The target is a bacterial antitoxin of the MqsA family, from a type II toxin-antitoxin system.

Target sequence: MKCVICKQGQTHSGMTSVILERGKTTVVIKDVPAEVCENCGEYYLSEEVTEKVQELAEQAVRHGVEIEVLRYAA

Starting nanobody, numbered sequentially along the chain: ELQLVESGGGLVQAGGSLTVSCAASGRDFILNGMGWSRQAPGKERELVAGITSSGRTIYADTVKGRFTISRDNAKNTLYLQMNSLKPEDTAMYYCAAYGQSPSYPLEEYWGQGTQVTVSG

Backbone model:
């Protein structure tokens, strides 16, 4: 589909990395399912994926580390 | 329930300023793109300003330098600051959010709109 942000690229199903800051913790969640623009790299998440990404970030914060890197389907 | 609710519209004199806002609830869009579109009577809806999932901003040429989009992630709220308003900016302004849905790989979600009328 055509990207609604850049209006120049096509979007395709794929994977993206999502980076979140929660308190003192930086959480990097890799291999998140998304619709991704080939031109600008804008990503679009479903409601279900968004909710799971936020859950994973909250769990990571409870580990008490400065940086945590994890995979969406781990 | 998913809702996008616009507010802040009204009547303003040409050359004036106005801020419209959009509160999102029922679904978190802070990890997705959002934007403002407008529709004047007899015209098609057009994207005016957008903010991407990563925080980049884009503007239609007709509003560059006059309008500023911003987002407050803590409040799940999108803003559009409109300066140097002209009569041709008169339109219904709609908040938009973008994301995958169960039915479509990329779906646009819309609010009910807030009217901006620029006189003079």
């Amino acid at each position: 589909m055509k990207c609604v942000i850049c209006k120049q690229g096509q979007t395709h199903s794929g994977m993206t990395s999502v980076i979140l800051e929660r308190g003192k913790t930086t959480v990097v969640i890799k291999d998140v399912p998304a619709e991704v623009c080939e031109n600008c790299g804008e990503y679009y998440l479903s409601e279900e994926v968004t909710e799971k990404v936020q859950e994973l970030a909250e769990q990571a914060v409870r580990h008490g580390v400065e940086i945590e890197v994890l995979r969406y389907a781990a | 329930e998913l809702q996008l609710v616009e507010s802040g519209g009204g009547l303003v004199q040409a050359g004036g300023s106005l801020t419209v806002s959009c509160a999102a609830s029922g679904r978190d869009f802070i990890l997705n793109g959002m934007g403002w579109s407008r529709q004047a009577p007899g015209k098609e809806r057009e994207l005016v300003a957008g903010i991407t999932s990563s925080g980049r901003t884009i503007y239609a040429d007709t509003v560059k330098g006059r309008f500023t989009i911003s987002r407050d992630n803590a409040k799940n709220t999108l803003y559009l600051q409109m300066n140097s308003l002209k009569p041709e900016d008169t339109a219904m302004y709609y908040c938009a959010a973008y994301g995958q849905s169960p039915s479509y790989p990329l779906e646009e979600y819309w609010g009910q709109g807030t009217q901006v009328t620029v006189s003079g």

All structures and effects on binding described here are a prediction model's estimates, presumably reasonable but not measured.

The first mutant changes isoleucine 30 to histidine and leucine 31 to phenylalanine in the binder's CDR1. Ile30 only grazes target Gln54, while Leu31 rests against the target's Leu20, Leu45, Thr50 and Val53. The mutant ranks lower than the starting design, which remains the current lead. No reliable complex is predicted. Phenylalanine may be too bulky for this largely hydrophobic patch, though the histidine could also be responsible.

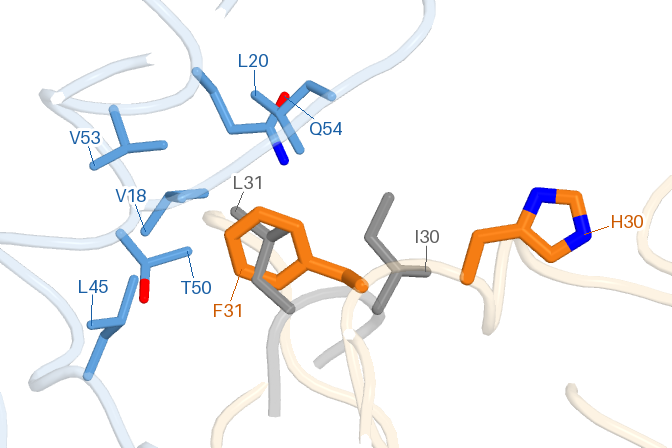
Leucine 31 to phenylalanine and isoleucine 30 to histidine, with old side chains gray, new ones orange, and target residues, including Leu20, Leu45 and Gln54, blue. These views use one predicted model apiece and draw its polar contacts as dashes; the discussion ignores those that don't recur across predictions.

Serine 53 to tryptophan in CDR2 is paired with glutamine 100 to valine in CDR3. Ser53 hydrogen-bonds to target Glu42 and touches Tyr43; Gln100 lies against target Ala34, Glu35, Leu45 and Ser46, bonding backbone to backbone with Leu45. Computed binding goes down. The model cannot place this binder with confidence, and either tryptophan's bulk or valine's branching might disturb a backbone hydrogen bond.

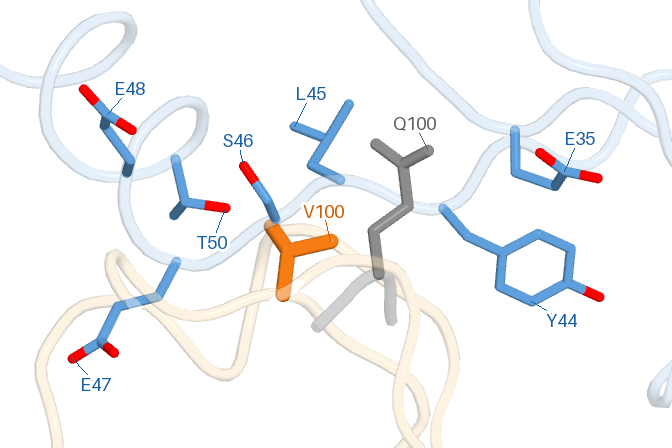
Glutamine 100 to valine, overlaid on the earlier pose near target Glu35, Leu45 and Ser46.

Within CDR3, tyrosine 98 to proline accompanies leucine 106 to isoleucine. Tyr98 contacts target Val4, Ile5 and Tyr44, and Leu106 contacts target Met1, Val4 and Tyr44. This mutant is predicted to bind far better and becomes the current lead. Pro98 keeps the same partners, while Ile106 keeps Met1 and Tyr44. The binder shifts: its Phe29 reaches target Arg22 and Ala57, and its Leu31 exchanges contact with target Leu45 and Val53 for a backbone hydrogen bond to Tyr43. Compact proline may allow better seating, although this comparison cannot divide the credit.

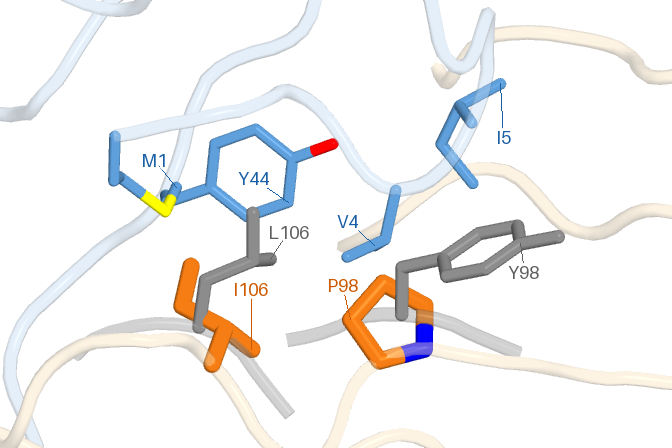
Tyrosine 98 to proline and leucine 106 to isoleucine near target Met1, Val4, Ile5 and Tyr44, with the old binder overlaid on the new pose.

Proline 98 to tryptophan then puts a large ring at the position facing target Val4, Ile5 and Tyr44. The predicted effect is strongly negative. Tryptophan touches the same residues, but the pose moves, and the binder's Phe29 and Leu31 lose their newly gained contacts. Bulk here probably compromises the fit of CDR1 elsewhere.

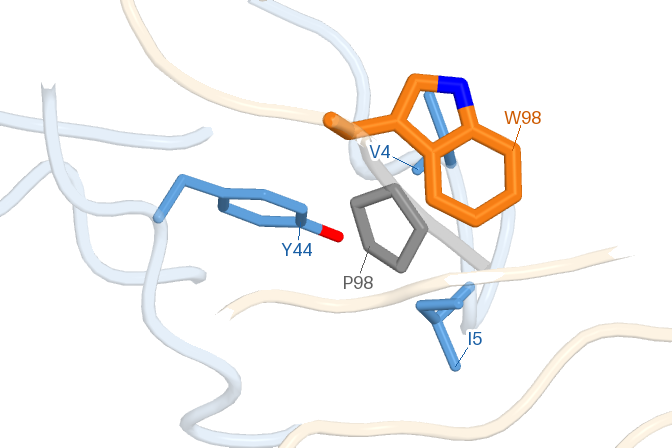
Proline 98 to tryptophan beside target Val4, Ile5 and Tyr44.

Another mutant combines aspartate 28 to glutamate with proline 98 to phenylalanine. Asp28, in CDR1, sits near the similarly charged target Glu58, and Pro98 covers target Val4, Ile5 and Tyr44. The pair ranks far lower. Glu28 touches target Thr50 and approaches the acidic Glu47 and Glu51, while Phe98 retains proline's partners. The binder shifts and loses the same CDR1 contacts as with tryptophan, which suggests that an aromatic residue fits poorly at 98; charge repulsion may contribute.

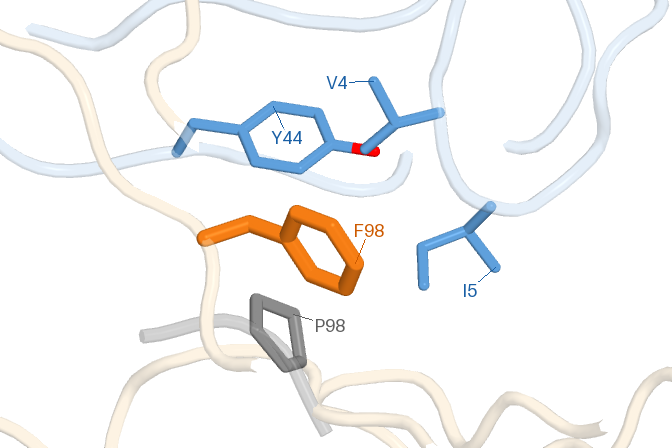
Proline 98 to phenylalanine beside target Val4, Ile5 and Tyr44.

Next come phenylalanine 29 to glutamate and serine 53 to arginine. Phe29 lies against target Leu20, Arg22 and Ala57, while Ser53 meets target Glu42 and Tyr43. By the model, this mutant is far less likely to bind, and it has no dependable pose. Each new residue could in principle find an opposite charge nearby, but that apparently fails to offset losing the ring, accommodating a long arginine, or both.

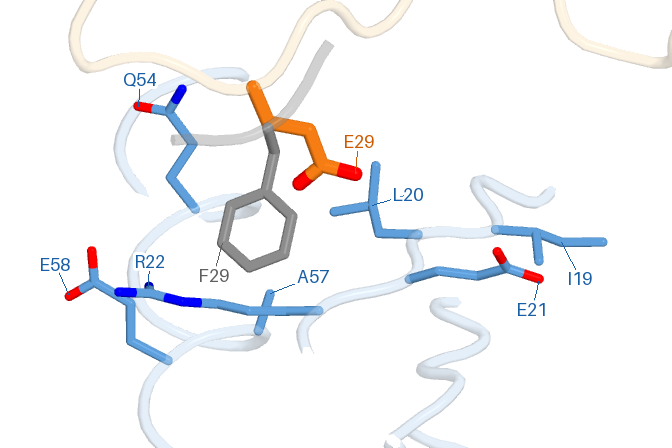
Phenylalanine 29 to glutamate, overlaid on the earlier pose near target Leu20, Arg22 and Ala57.

Proline 102 to asparagine alters a CDR3 residue that just brushes target Ser46. Computed binding is essentially unchanged, and the mutation is not kept. Asparagine merely skims target Glu47, so presumably neither side chain contributes much.

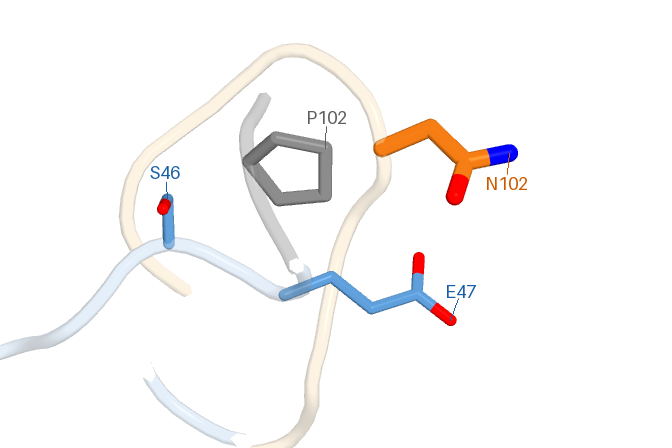
Proline 102 to asparagine near target Ser46 and Glu47.

Aspartate 28 to tyrosine removes the binder's negative charge near target Glu58. The mutant ranks about level with the current lead, which stays. Tyr28 contacts target Arg22 and Glu58 and makes a backbone hydrogen bond to Arg22, while binder Phe29 gains one to target Gln54. These additions bring no clear predicted benefit, and the contacts do not explain why.

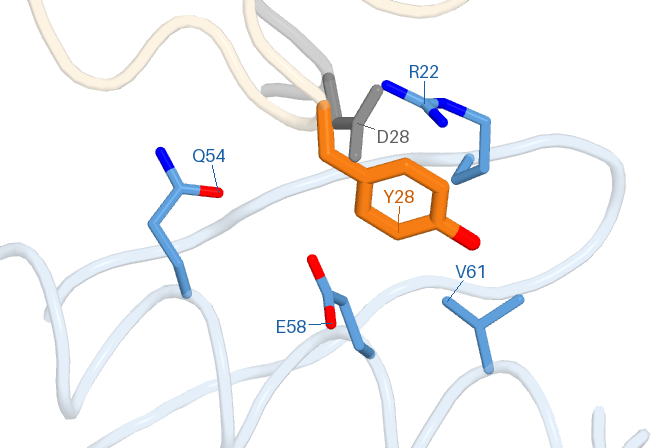
Aspartate 28 to tyrosine near target Arg22, Gln54 and Glu58.

Serine 53 to valine replaces a residue that touches target Tyr43 and hydrogen-bonds to Glu42 through both side chain and backbone. Computed binding goes up sharply, making this the current lead. Val53 gives up the hydroxyl's bond but keeps the backbone bond and nestles against both target residues. Binder Thr52 also gains contact with Glu42, while binder Leu31 leaves target Thr50. A small nonpolar group seems to suit the tyrosine ring and glutamate's carbon chain better than a hydroxyl does.

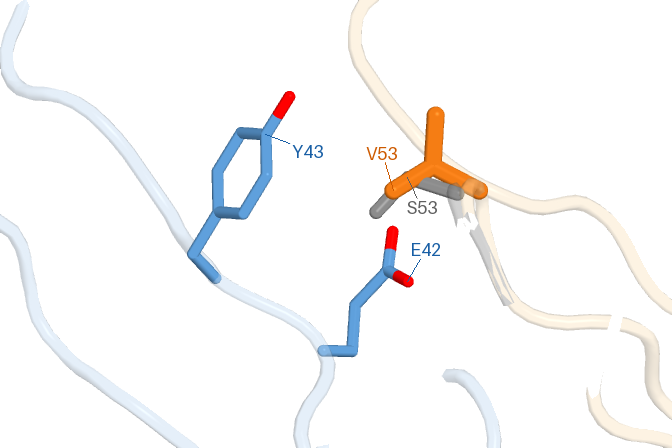
Serine 53 to valine beside target Glu42 and Tyr43.

On this background, serine 54 to lysine is combined with proline 102 to tyrosine. Ser54, in CDR2, has no consistent partner, and Pro102 now rests on target Ser46 and Glu47. The predicted effect is positive, and both mutations enter the current lead. Lys54 hydrogen-bonds to target Thr16 and the backbone of Ser17 while lying along Tyr43. Tyr102 spreads across target Met1, Glu35, Tyr44, Leu45 and Ser46, pairing its backbone with that of Leu45. Both longer side chains reach surface that their predecessors miss, so either could account for the gain.

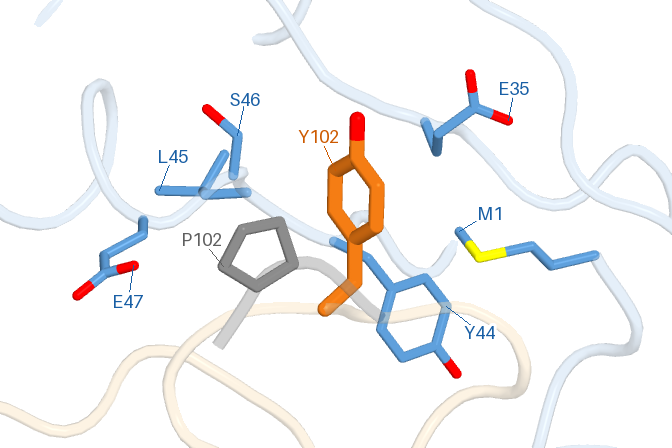
Proline 102 to tyrosine among target Met1, Glu35, Tyr44, Leu45 and Ser46.

In CDR1, phenylalanine 29 to leucine is tested with methionine 34 to phenylalanine. Phe29 covers target Leu20, Glu21, Arg22 and Ala57, whereas Met34 scarcely reaches target Ile5. The mutant is predicted to bind far worse. Neither new residue holds a stable contact, and binder Asp28 loses its backbone hydrogen bond to target Arg22. Loss of the ring at 29 is a plausible cause, though added bulk at 34 may matter too.

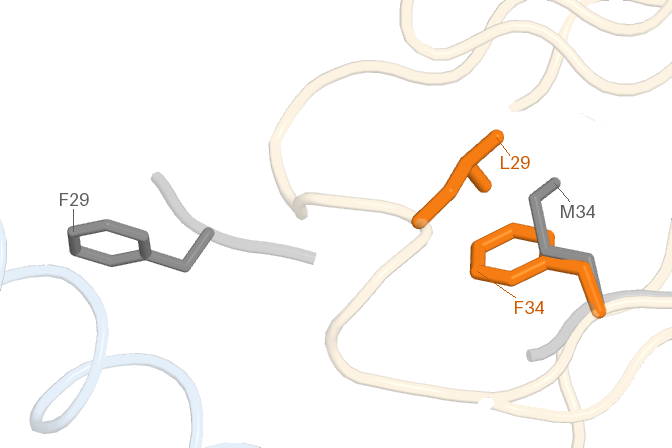
Phenylalanine 29 to leucine and methionine 34 to phenylalanine, with the old binder overlaid on the new pose and no target residue near enough to draw.

Glycine 33 to tyrosine and serine 101 to phenylalanine enlarge small residues in CDR1 and CDR3. The Gly33 backbone hydrogen-bonds to target Glu42; Ser101 bonds to target Thr50 and touches Glu47. Computed binding drops steeply, and no convincing complex emerges. Either ring could crowd a close polar contact, and phenylalanine also lacks serine's hydroxyl.

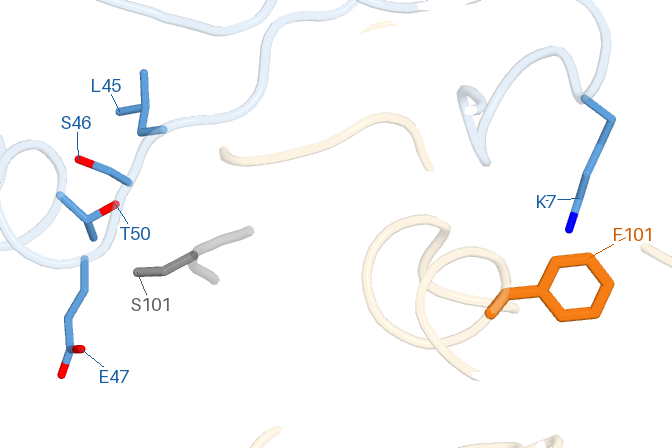
Serine 101 to phenylalanine, overlaid on the earlier pose near target Glu47 and Thr50.

Glycine 50 to threonine adds a side chain where CDR2 lightly meets target Ile5. The result ranks far below the current lead. Thr50 does press against Ile5, but the binder's framework Leu47 loses target Cys6 and Lys7, and its Thr52 loses target Glu42. The added volume probably acts as a wedge between neighboring surfaces.

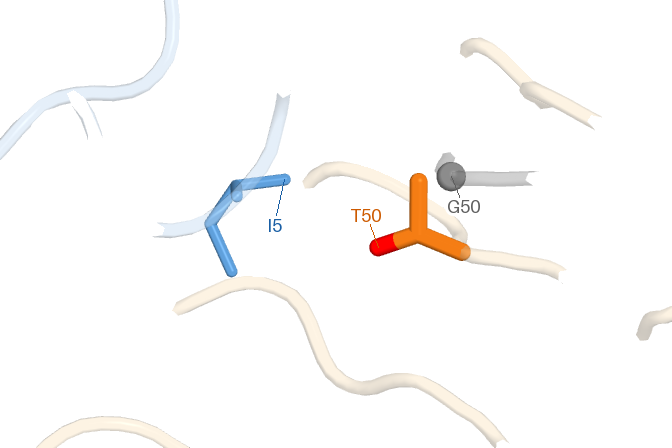
Glycine 50 to threonine beside target Ile5.

Phenylalanine 29 to leucine returns, this time with isoleucine 106 to tyrosine. Phe29 spans target Leu20 through Arg22 and Ala57, and Ile106 sits against target Met1, Val4 and Tyr44. The model rates this mutant less likely to bind. Leu29 contacts target Gln54 instead, and Tyr106 only grazes Met1 and Val4. In both mutants that carry it, leucine leaves phenylalanine's site, suggesting a preference for the ring, although neither isolates the mutation.

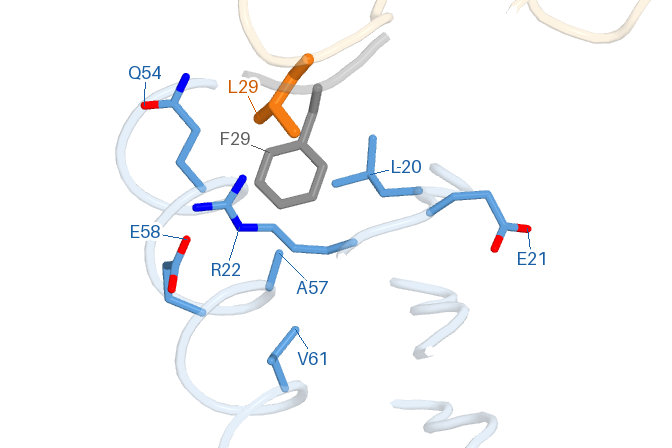
Phenylalanine 29 to leucine near target Leu20, Arg22, Gln54 and Ala57.

Asparagine 32 to tryptophan is joined by valine 53 to tyrosine. Asn32, in CDR1, hydrogen-bonds to target Glu42 and the backbone of Tyr43, the same residues that Val53 contacts. There is a large negative predicted effect. Trp32 retains only a glancing contact with Glu42, and although Tyr53 keeps valine's partners, binder Lys54 loses its bonds to target Thr16 and Ser17. The large rings likely disrupt this closely fitted polar network.

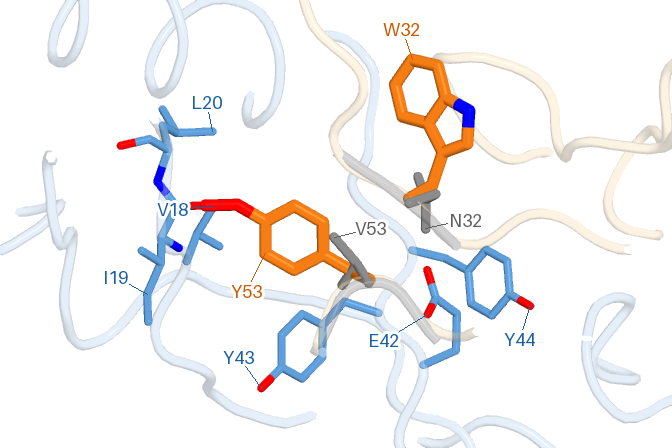
Valine 53 to tyrosine and asparagine 32 to tryptophan near target Glu42, Tyr43 and Tyr44.

A further mutant carries threonine 52 to serine in CDR2 and glutamate 108 to tyrosine in CDR3. Thr52 touches target Cys40 and Glu42, while Glu108 touches target Val4 and forms a salt bridge with Lys7. It is predicted to bind much worse, with its placement left uncertain. Losing the charge pair, threonine's methyl group or both could be the reason.

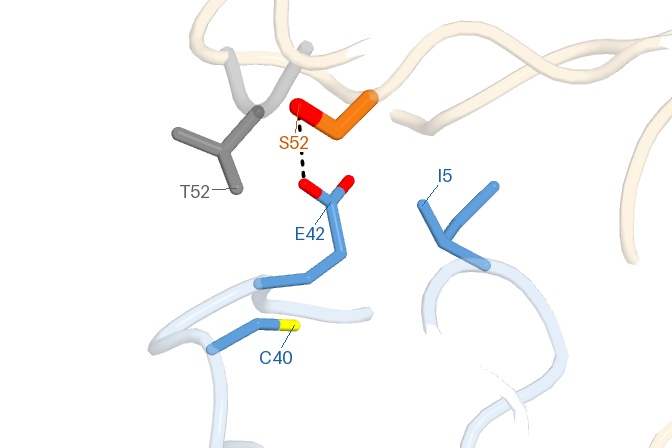
Threonine 52 to serine near target Ile5, Cys40 and Glu42.

Proline 98 to valine and tyrosine 102 to proline both alter CDR3. Pro98 contacts target Val4, Ile5 and Tyr44, and Tyr102 covers the surface around target Leu45. Computed binding goes down markedly, and the model finds no trustworthy pose. Proline at 102 lacks both the aromatic ring and a backbone hydrogen-bond donor. Earlier leads tolerate it, however, so valine at 98 may well share the blame.

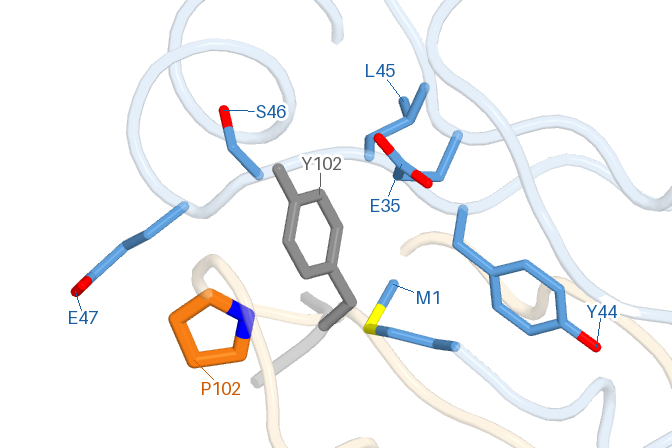
Tyrosine 102 to proline, overlaid on the earlier pose near target Met1, Glu35, Tyr44 and Leu45.

Valine 53 to tyrosine is also tested alone, replacing the small side chain against target Glu42 and Tyr43. This mutant ranks far lower. Tyr53 preserves those contacts and adds a hydrogen bond to target Thr16, but binder Lys54 loses its bond to target Ser17, and binder Asp28 its bond to target Arg22. Tyrosine is thus unfavorable even without tryptophan at 32, probably because its bulk displaces other contacts.

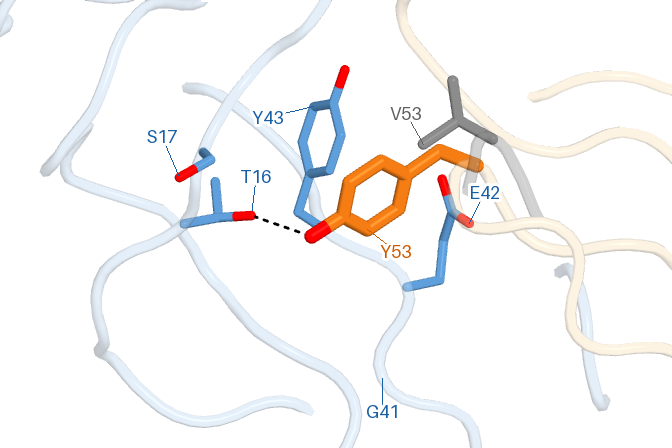
Valine 53 to tyrosine near target Thr16, Ser17, Glu42 and Tyr43.

The best design overall carries serine 53 to valine, serine 54 to lysine, tyrosine 98 to proline, proline 102 to tyrosine and leucine 106 to isoleucine. It is predicted to bind far better than the starting nanobody, and its interface is modelled with confidence.

Its sequence: ELQLVESGGGLVQAGGSLTVSCAASGRDFILNGMGWSRQAPGKERELVAGITVKGRTIYADTVKGRFTISRDNAKNTLYLQMNSLKPEDTAMYYCAAPGQSYSYPIEEYWGQGTQVTVSG

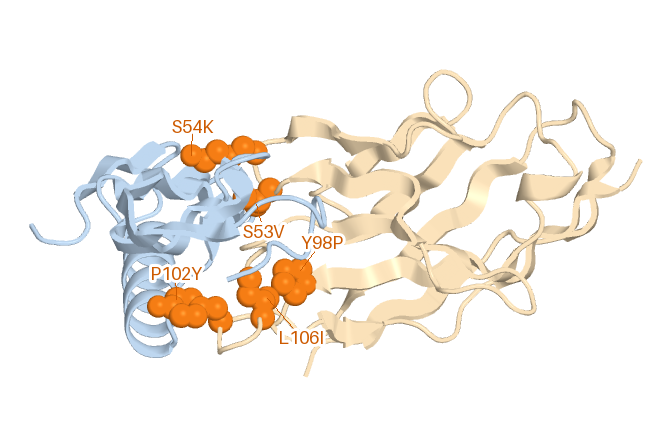
The whole final complex, with the target pale blue, the binder pale orange and side chains that differ from the start as orange spheres.

Against this target, the predictions favor compact nonpolar residues where the surfaces meet closely: binder Val53 against target Glu42 and Tyr43, and binder Pro98 and Ile106 on the patch formed by target Met1, Val4, Ile5 and Tyr44. Larger side chains appear useful where there is surface to reach, with binder Phe29 near target Leu20 and Arg22, binder Tyr102 around target Tyr44 and Leu45, and binder Lys54 extending to target Thr16 and Ser17. The modelled interface also keeps the binder's Asn32, Gly33 and Thr52 around target Glu42, its Ser101 bonded to target Thr50, and its Glu108 paired with target Lys7. Single mutations support the preferences at binder positions 53 and 98, and for glycine at 50; the others rest on paired mutations and are less certain.

The predictions disfavor aromatic residues at 53 and 98 and added bulk at 50. More tentatively, they argue against large rings at 31 to 34, 101 and 106, and against removing the ring at 29 or the charge at 108. They favor side chains that add contacts while letting all three binder loops stay seated.